How do you grip a surface where greasy side chains lie among charges and exposed backbone? This site on a lysozyme from Acetobacteraceae mixes tryptophan, isoleucine and methionine with lysine, arginine and glutamate, so a binder has to cover the nonpolar parts without stranding polar groups away from water. All structures and binding outcomes here are computational estimates, and none has been measured.

The target sequence: MMDDSIRIATALLRRDDFEGLRLAPYLCPAGYWTIGIGNRFLADGSPVTARTPPLTENDALTLLQSTLTDLRKELRDAISVPLTPYQEGALLSWQFNIGSAAMYHSTLRRLLNQGQYSAAGEQLLRWDKACVKGEMVALPGLRKRRQLERAVYFGRAVTGISHNI

The starting minibinder: MSFFGVSKEDEKLIRKAAKSLAKEAKKDPDFPLEAFTEFFVDQMFKDKGLSKKELKKHKKAFKKLYEEFLKEE

Folding the sequences together gives this model.
Amino acid sequence: MMDDSIRIATALLRRDDFEGLRLAPYLCPAGYWTIGIGNRFLADGSPVTARTPPLTENDALTLLQSTLTDLRKELRDAISVPLTPYQEGALLSWQFNIGSAAMYHSTLRRLLNQGQYSAAGEQLLRWDKACVKGEMVALPGLRKRRQLERAVYFGRAVTGISHNI
Amino acid sequence: MSFFGVSKEDEKLIRKAAKSLAKEAKKDPDFPLEAFTEFFVDQMFKDKGLSKKELKKHKKAFKKLYEEFLKEE
Repeated sequence: MMDDSIRIATALLRRDDFEGLRLAPYLCPAGYWTIGIGNRFLADGSPVTARTPPLTENDALTLLQSTLTDLRKELRDAISVPLTPYQEGALLSWQFNIGSAAMYHSTLRRLLNQGQYSAAGEQLLRWDKACVKGEMVALPGLRKRRQLERAVYFGRAVTGISHNI
Repeated sequence: MSFFGVSKEDEKLIRKAAKSLAKEAKKDPDFPLEAFTEFFVDQMFKDKGLSKKELKKHKKAFKKLYEEFLKEE
């Protein structure tokens, strides 16, 4: 029950409007080859490509859980203040998308470590752009994703995420 | 091969992206340059099969060019 941040992050990442459960390789909106529930890397650390063989559903969920467990270790190393499972789960979904190195350098992390929980949560909305042919472009899909991650971070009900439903 | 140790094709894309981000960030001197460098370079080049060492060169190029464009005011 209290290890729910992996469950919450999984529920976010598997949404069709986030990564979705895809057993064959696909390009995410930002142009990365992806498989399973938003995985950019296989269990052996190699990158997903157009030629990566399809996964079973069990393999995809196992890979995602392993990936999220590693990300959570990195997140907990980076953040020195307590997080609720909803805060941590939302941040794991964000970290999965942007990468741990970007998370380590983020203003969100700095604000959290200063105890500024609300301001840190608002930083999620900053991450709504991708580089498209050399231009920084706001993507409506990223903006919607950040809004849902922010809603979970602040403890709001989101379809597919049990907060008290 | 450019001064940054990346292909001329990659440098051209990095230069354009760094200029675009610098233009957007000029209103905020505390803009988290390293965070967005990490995210955008990874996003732009992940499908090219670059090694970690090659990606580090791309990130250094992005940061240096971004800083140069910030100084153009």

The binder has 73 residues, so any higher number belongs to the target, and lower numbers are the binder's unless stated otherwise. Its first helix lies along target residues 133 to 136, a loop passes Arg126, and its second helix covers Ile98 and Trp127. Each round modifies the running best.

What happens when P32Y puts an aromatic ring in the loop? It is predicted to weaken binding sharply. Proline rests against Arg126, whereas tyrosine only grazes it, and Phe36 loses that arginine too. New contacts with Ser106 and Thr107 apparently cannot compensate, so the starting design stays.

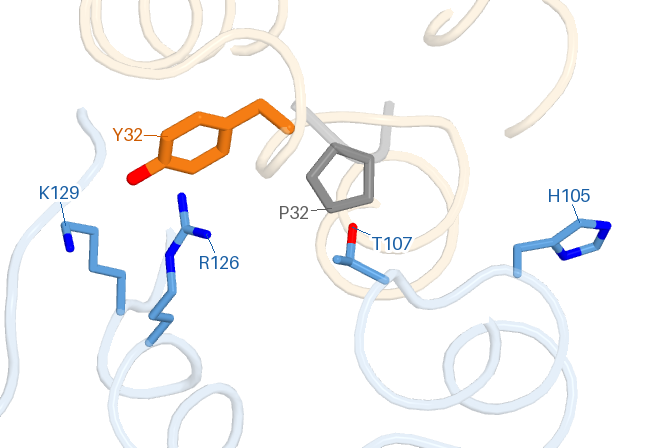
P32Y near Thr107 and Arg126, with the old side chain gray, the new one orange and target residues blue. In every panel, a dashed line is a polar contact in that particular model; the description keeps to bonds found in a majority of the models.

How does F39Y, in the second helix, fare? It brings a predicted gain and becomes the running best. The ring keeps its place against Ile98 and Trp127, adds Ala130, and now hydrogen bonds to the Lys129 backbone. The hydroxyl probably helps by finding a polar partner without sacrificing nonpolar packing.

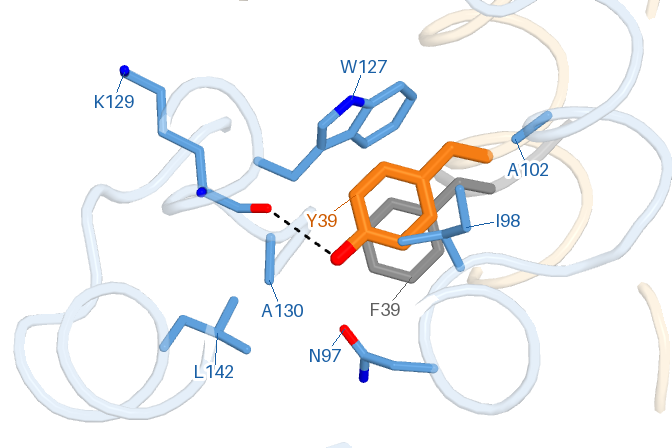
F39Y among the target's Ile98, Trp127, Lys129 and Ala130.

What about S20M in the first helix? The predicted loss is large. Serine sits against Glu135 and hydrogen bonds to the Met136 backbone. Methionine is longer and lacks the hydroxyl, which may explain the result, although the variant cannot be placed reliably on the target.

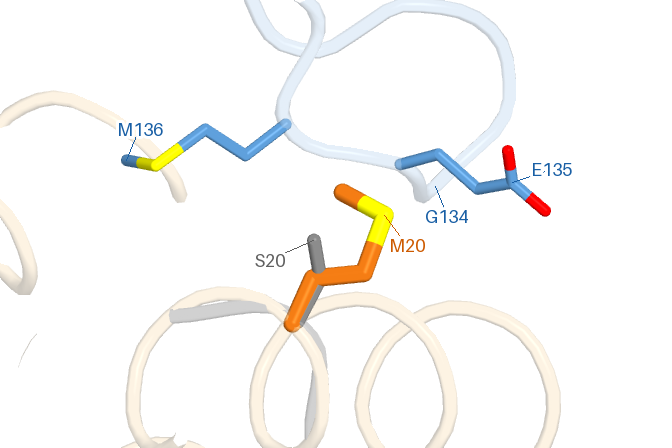
S20M laid onto the earlier design's pose, beside the target's Glu135 and Met136.

What does A17Y do, one turn away? It is predicted to be severely damaging. Ala17 lies so close to Gly134 that their backbones hydrogen bond. No trustworthy arrangement emerges with tyrosine, whose ring probably has no room there.

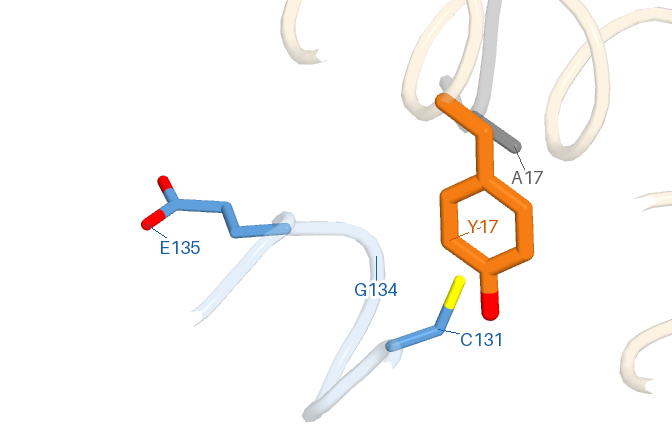
A17Y with the target's Cys131, Gly134 and Glu135.

How does the second helix take E34Y? Binding is predicted to weaken. Both side chains lean on His105, while elsewhere Tyr39 loses Ala130 and Leu21 picks up Met136. These shifts offer no clear explanation, and glutamate stays.

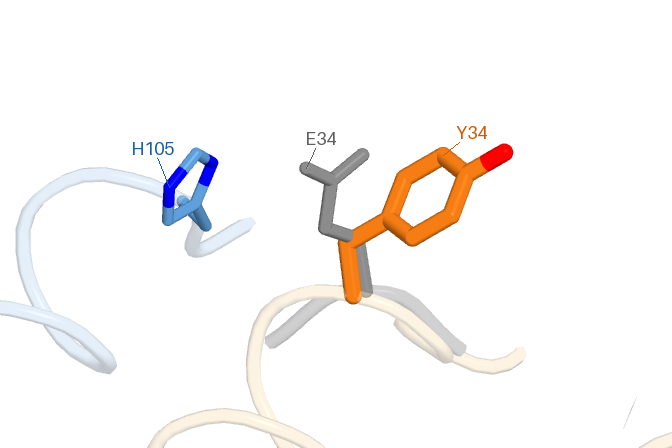
E34Y beside the target's His105.

What if Y39D swaps the ring for an acid? A large loss is predicted, and the complex has no dependable geometry. Aspartate is probably too short to replace tyrosine's packing and hydrogen bond, and burying a charge beside Ile98 and Trp127 would be costly.

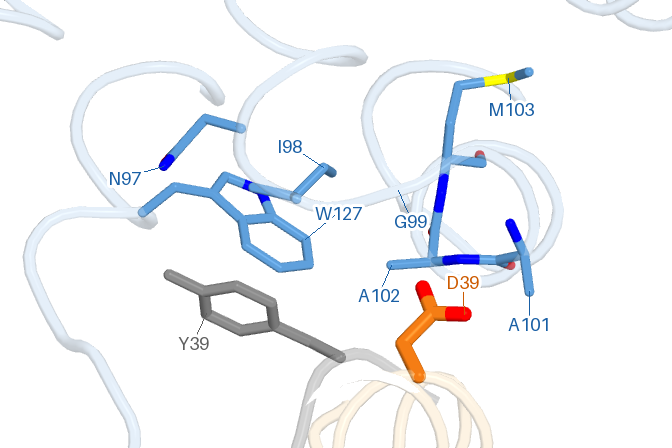
Y39D laid onto the earlier design's pose, near the target's Ile98 and Trp127.

Where does F40V lead? To a predicted loss. Phenylalanine touches Ala130, Cys131 and Met136, but valine misses Ala130, and Phe31 also comes away from Met136. A short, branched side chain may fill this space less well, and valine is also a poor helix former.

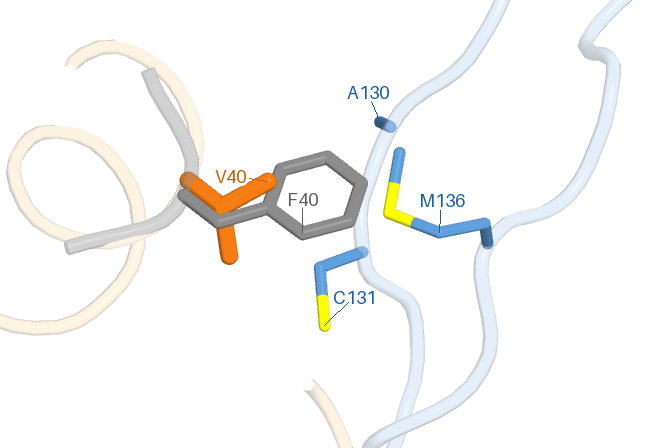
F40V with the target's Ala130, Cys131 and Met136.

What comes of combining P32E+F36W+F40M? The trio is predicted to strengthen binding and is carried forward. Glu32 trades proline's contact with Arg126 for hydrogen bonds to the side chain and backbone of Thr107. Trp36 keeps Trp127 and Met136 while its larger ring reaches Lys129. Met40 holds Cys131 and Met136 but not Ala130, so that contact seems dispensable. No single substitution can be given the credit.

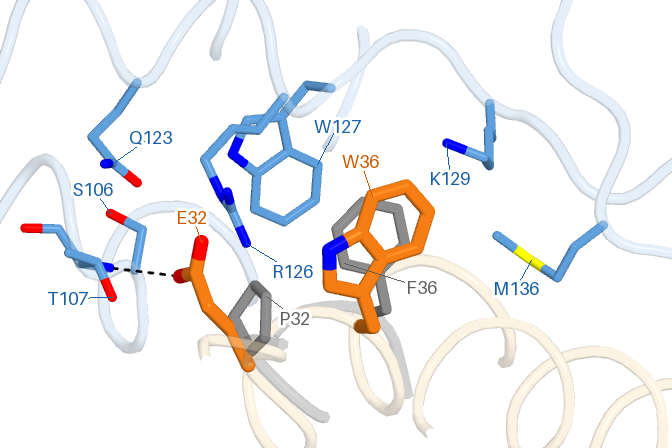
P32E and F36W among the target's Thr107, Arg126, Trp127, Lys129 and Met136.

How does L21F compare? Predicted binding is essentially unchanged, so leucine stays. Either residue meets Met136. Lys16 gains a salt bridge to Glu135 and Phe31 regains Met136, but Met40 loses Cys131 and Met136, which suggests an even trade.

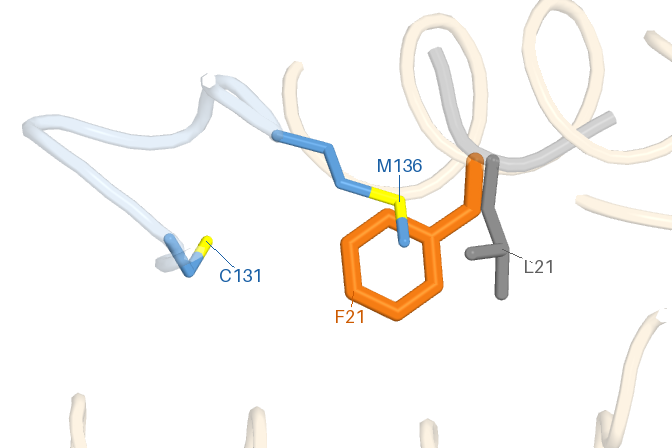
L21F near the target's Cys131 and Met136.

What is the effect of K16Y? It is predicted to be tolerated, with no advantage, and is not kept. Tyrosine still lies against Gly134 and Glu135, and a hydrogen bond to Glu135 replaces lysine's bond to the Lys133 backbone. One polar contact seems to stand in for the other.

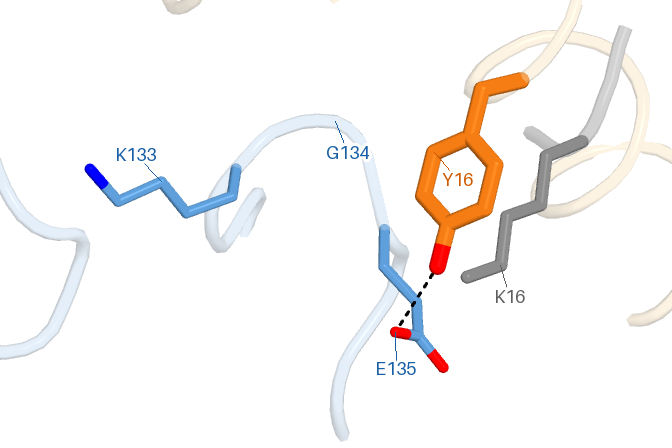
K16Y alongside the target's Lys133, Gly134 and Glu135.

And L13P+L21H+E32V? Together they are predicted to weaken binding greatly, leaving no credible pose. Proline can disrupt the first helix, histidine brings polarity to Met136, and valine's side chain cannot make glutamate's hydrogen bonds to Thr107. Any of these could be responsible.

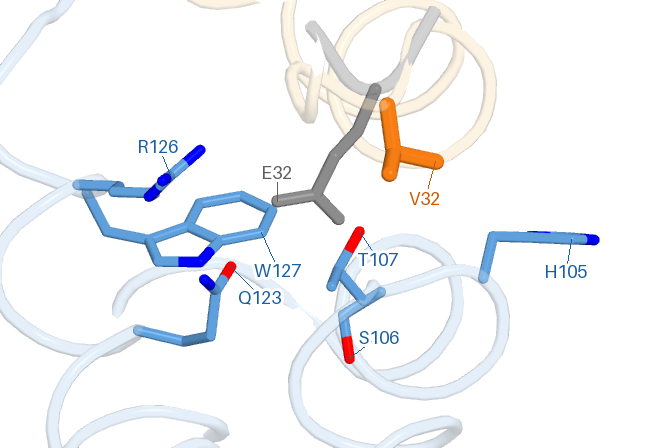
E32V near the target's Ser106, Thr107 and Arg126.

What does Y39D do now that Trp36 and Met40 are nearby? Again the predicted loss is large, and the binder's placement is uncertain. The new neighbors apparently cannot make up for tyrosine's contacts with Ile98, Trp127 and Ala130.

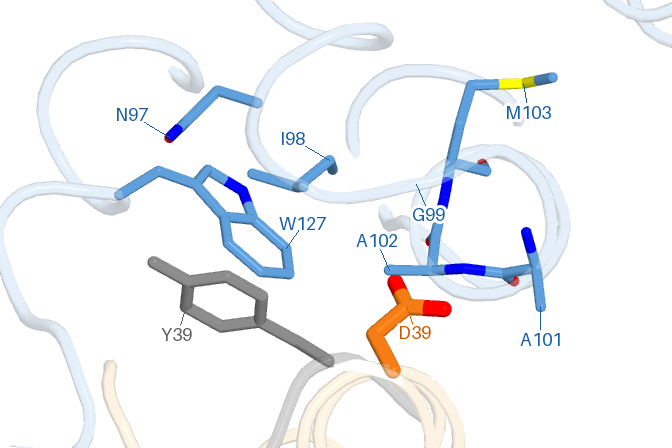
Y39D superimposed on the earlier design's pose, with the target's Ile98, Ala102 and Trp127.

How does L21A turn out? It is predicted to be advantageous and joins the running best. Alanine hardly reaches Met136, which leucine touched, but Phe31 now meets that methionine, Glu24 forms a salt bridge with Lys129, and Ala35 contacts Ala102. Tyr39's hydrogen bond moves from the backbone of Lys129 to that of Cys131. The smaller side chain may let the surrounding residues settle more favorably.

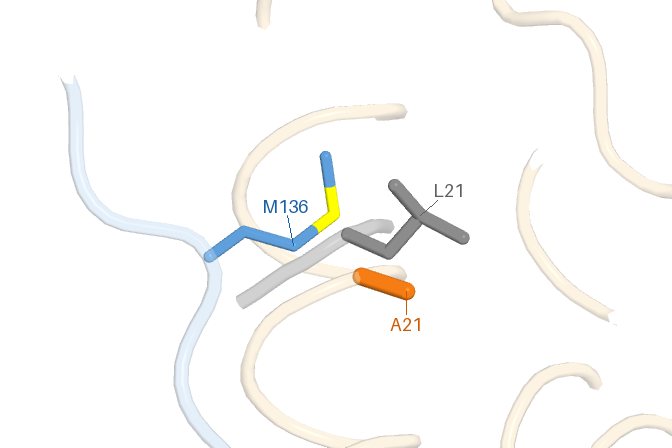
L21A beside the target's Met136.

What follows from reversing a charge with E34K? No appreciable change is predicted, and Glu34 remains. Lysine rests on His105 just as glutamate does, and no other contact shifts, so the sign of the charge seems to matter little here.

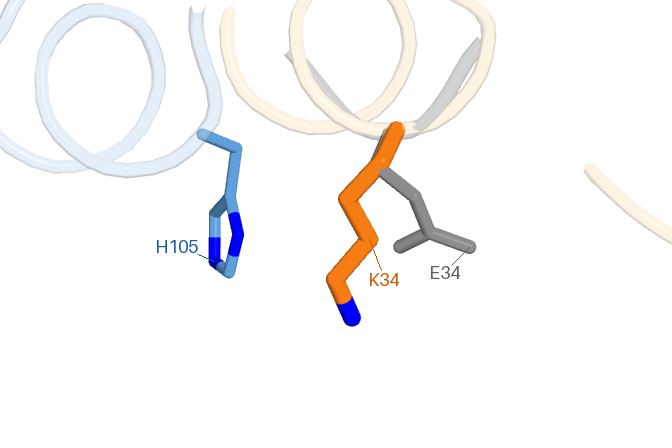
E34K next to the target's His105.

What do E32P+Y39R+M40F do together? They are predicted to be highly damaging. Proline gives up the hydrogen bonds to Thr107 and a salt bridge that Glu32 now makes with Arg126. Arg39 keeps Ile98 and Trp127 and bonds to the Asn97 backbone, but leaves Ala130 and Cys131. Phe40 exchanges Glu135 for Ala130. The losses at 32 and 39 are plausible causes, though neither is isolated.

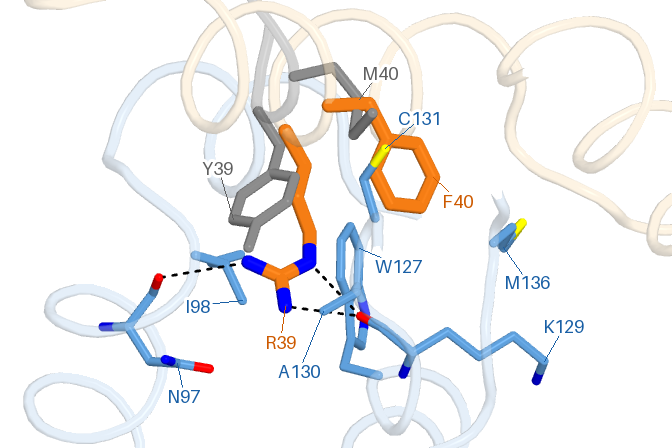
Y39R and M40F among the target's Asn97, Ile98, Trp127, Cys131 and Met136.

How about E24F+W36L+Q43D? Predicted binding falls steeply. Phe24 retains its packing but cannot form the salt bridge to Lys129. Leu36 keeps only Met136, losing Trp127 and Lys129, and Asp43 loses both Cys131 and a backbone hydrogen bond to the target's Tyr32. The damage may well be shared.

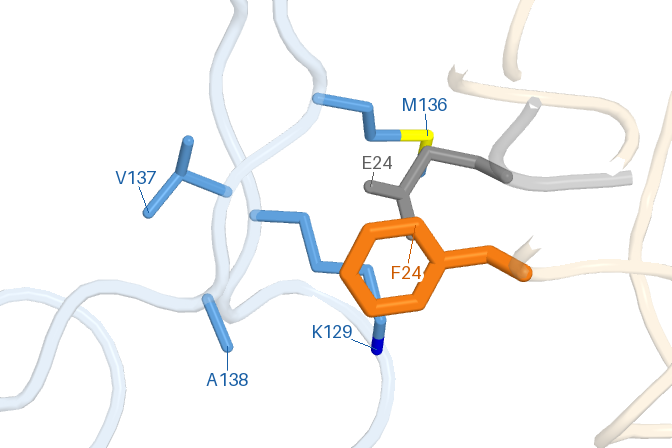
E24F by the target's Lys129 and Met136.

What does Q43I change? It is predicted to be neutral, so glutamine stays. Isoleucine preserves the contact with Cys131 and the hydrogen bond to the target's Tyr32. That bond uses the binder's backbone, which may be why a nonpolar side chain serves about as well.

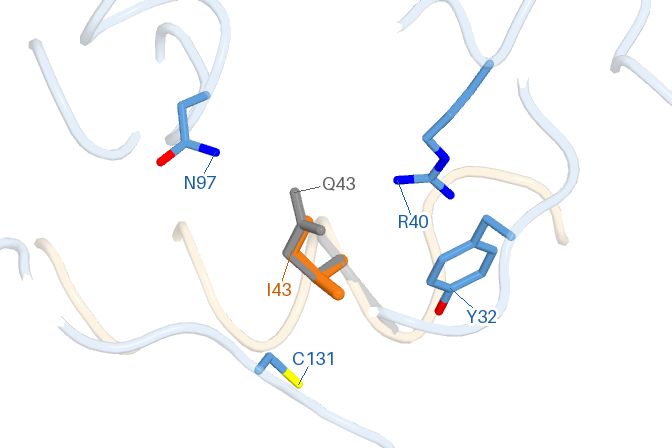
Q43I with the target's Tyr32, Arg40, Asn97 and Cys131.

How does Y39D behave with Ala21 in place? It is once more predicted to weaken binding drastically, with no reliable pose. Here tyrosine spans Ile98, Trp127, Ala130 and Cys131 and bonds to the Cys131 backbone, a reach that aspartate presumably cannot match.

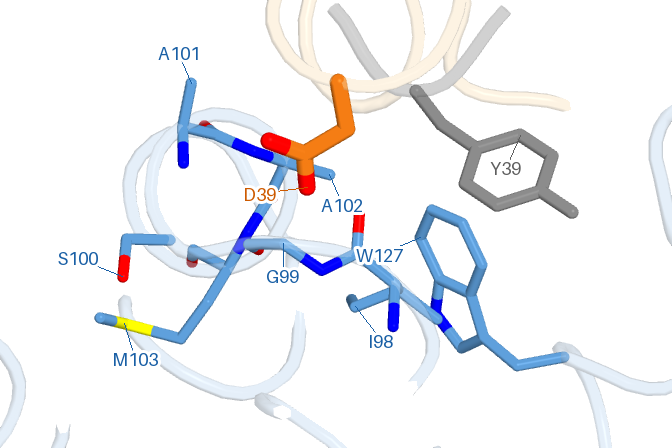
Y39D overlaid on the earlier design's pose, near the target's Ile98, Met103 and Trp127.

What results from D30T+A35F+M40I? A large predicted loss, with a structure too uncertain to read. In the running best, Asp30's backbone bonds to Arg126, Ala35 nestles among Ala102, His105 and Trp127, and Met40 covers Cys131, Glu135 and Met136. Crowding by phenylalanine is a reasonable suspect, but the other substitutions may contribute.

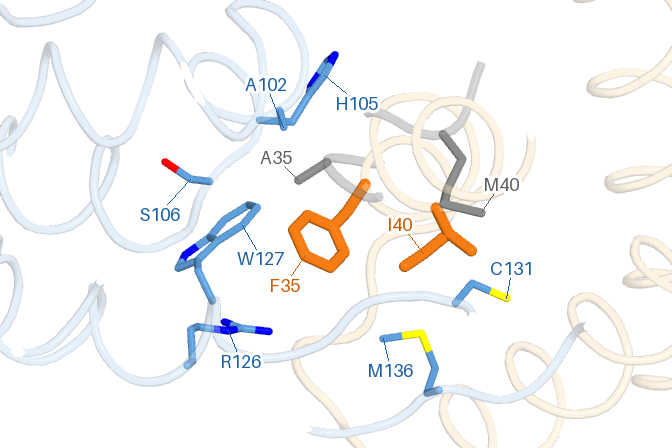
M40I and A35F with the target's Ala102, His105, Trp127, Cys131 and Met136.

The overall best design carries L21A+P32E+F36W+F39Y+F40M and is predicted to bind far more strongly than the starting one.

Its sequence: MSFFGVSKEDEKLIRKAAKSAAKEAKKDPDFELEAWTEYMVDQMFKDKGLSKKELKKHKKAFKKLYEEFLKEE

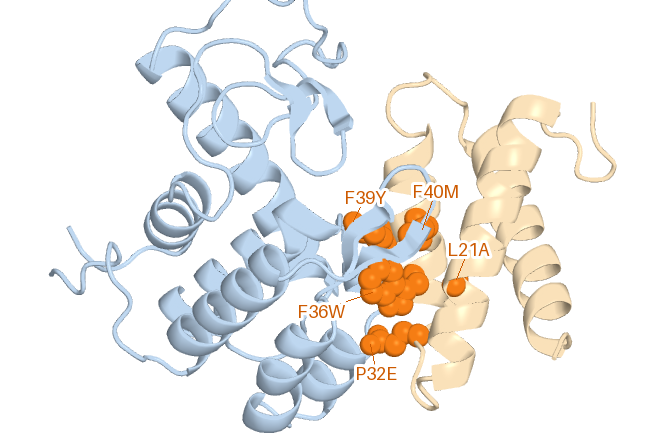
The whole final complex, with the target pale blue, the binder pale orange and side chains that differ from the start as orange spheres.

The predictions favor a nonpolar core on the second helix, with polar contacts around it. The clearest preference is tyrosine at 39, whose ring covers Ile98 and Trp127 while its hydroxyl can reach the target's backbone. Trp36, Met40 and Glu32 are favored as a group, the first two packing around Met136 and the acid engaging Thr107 and Arg126.

Along the first helix, the predictions favor small residues: alanine at 17 against Gly134, serine at 20 bonding to the Met136 backbone, and alanine at 21, with Glu24 nearby to pair with Lys129. There is some freedom at the edges, where Tyr16, Lys34 and Ile43 are each tolerated. The models argue against bulk at 17 or 20, tyrosine at 32 or 34, valine at 40 and, most consistently, aspartate at 39.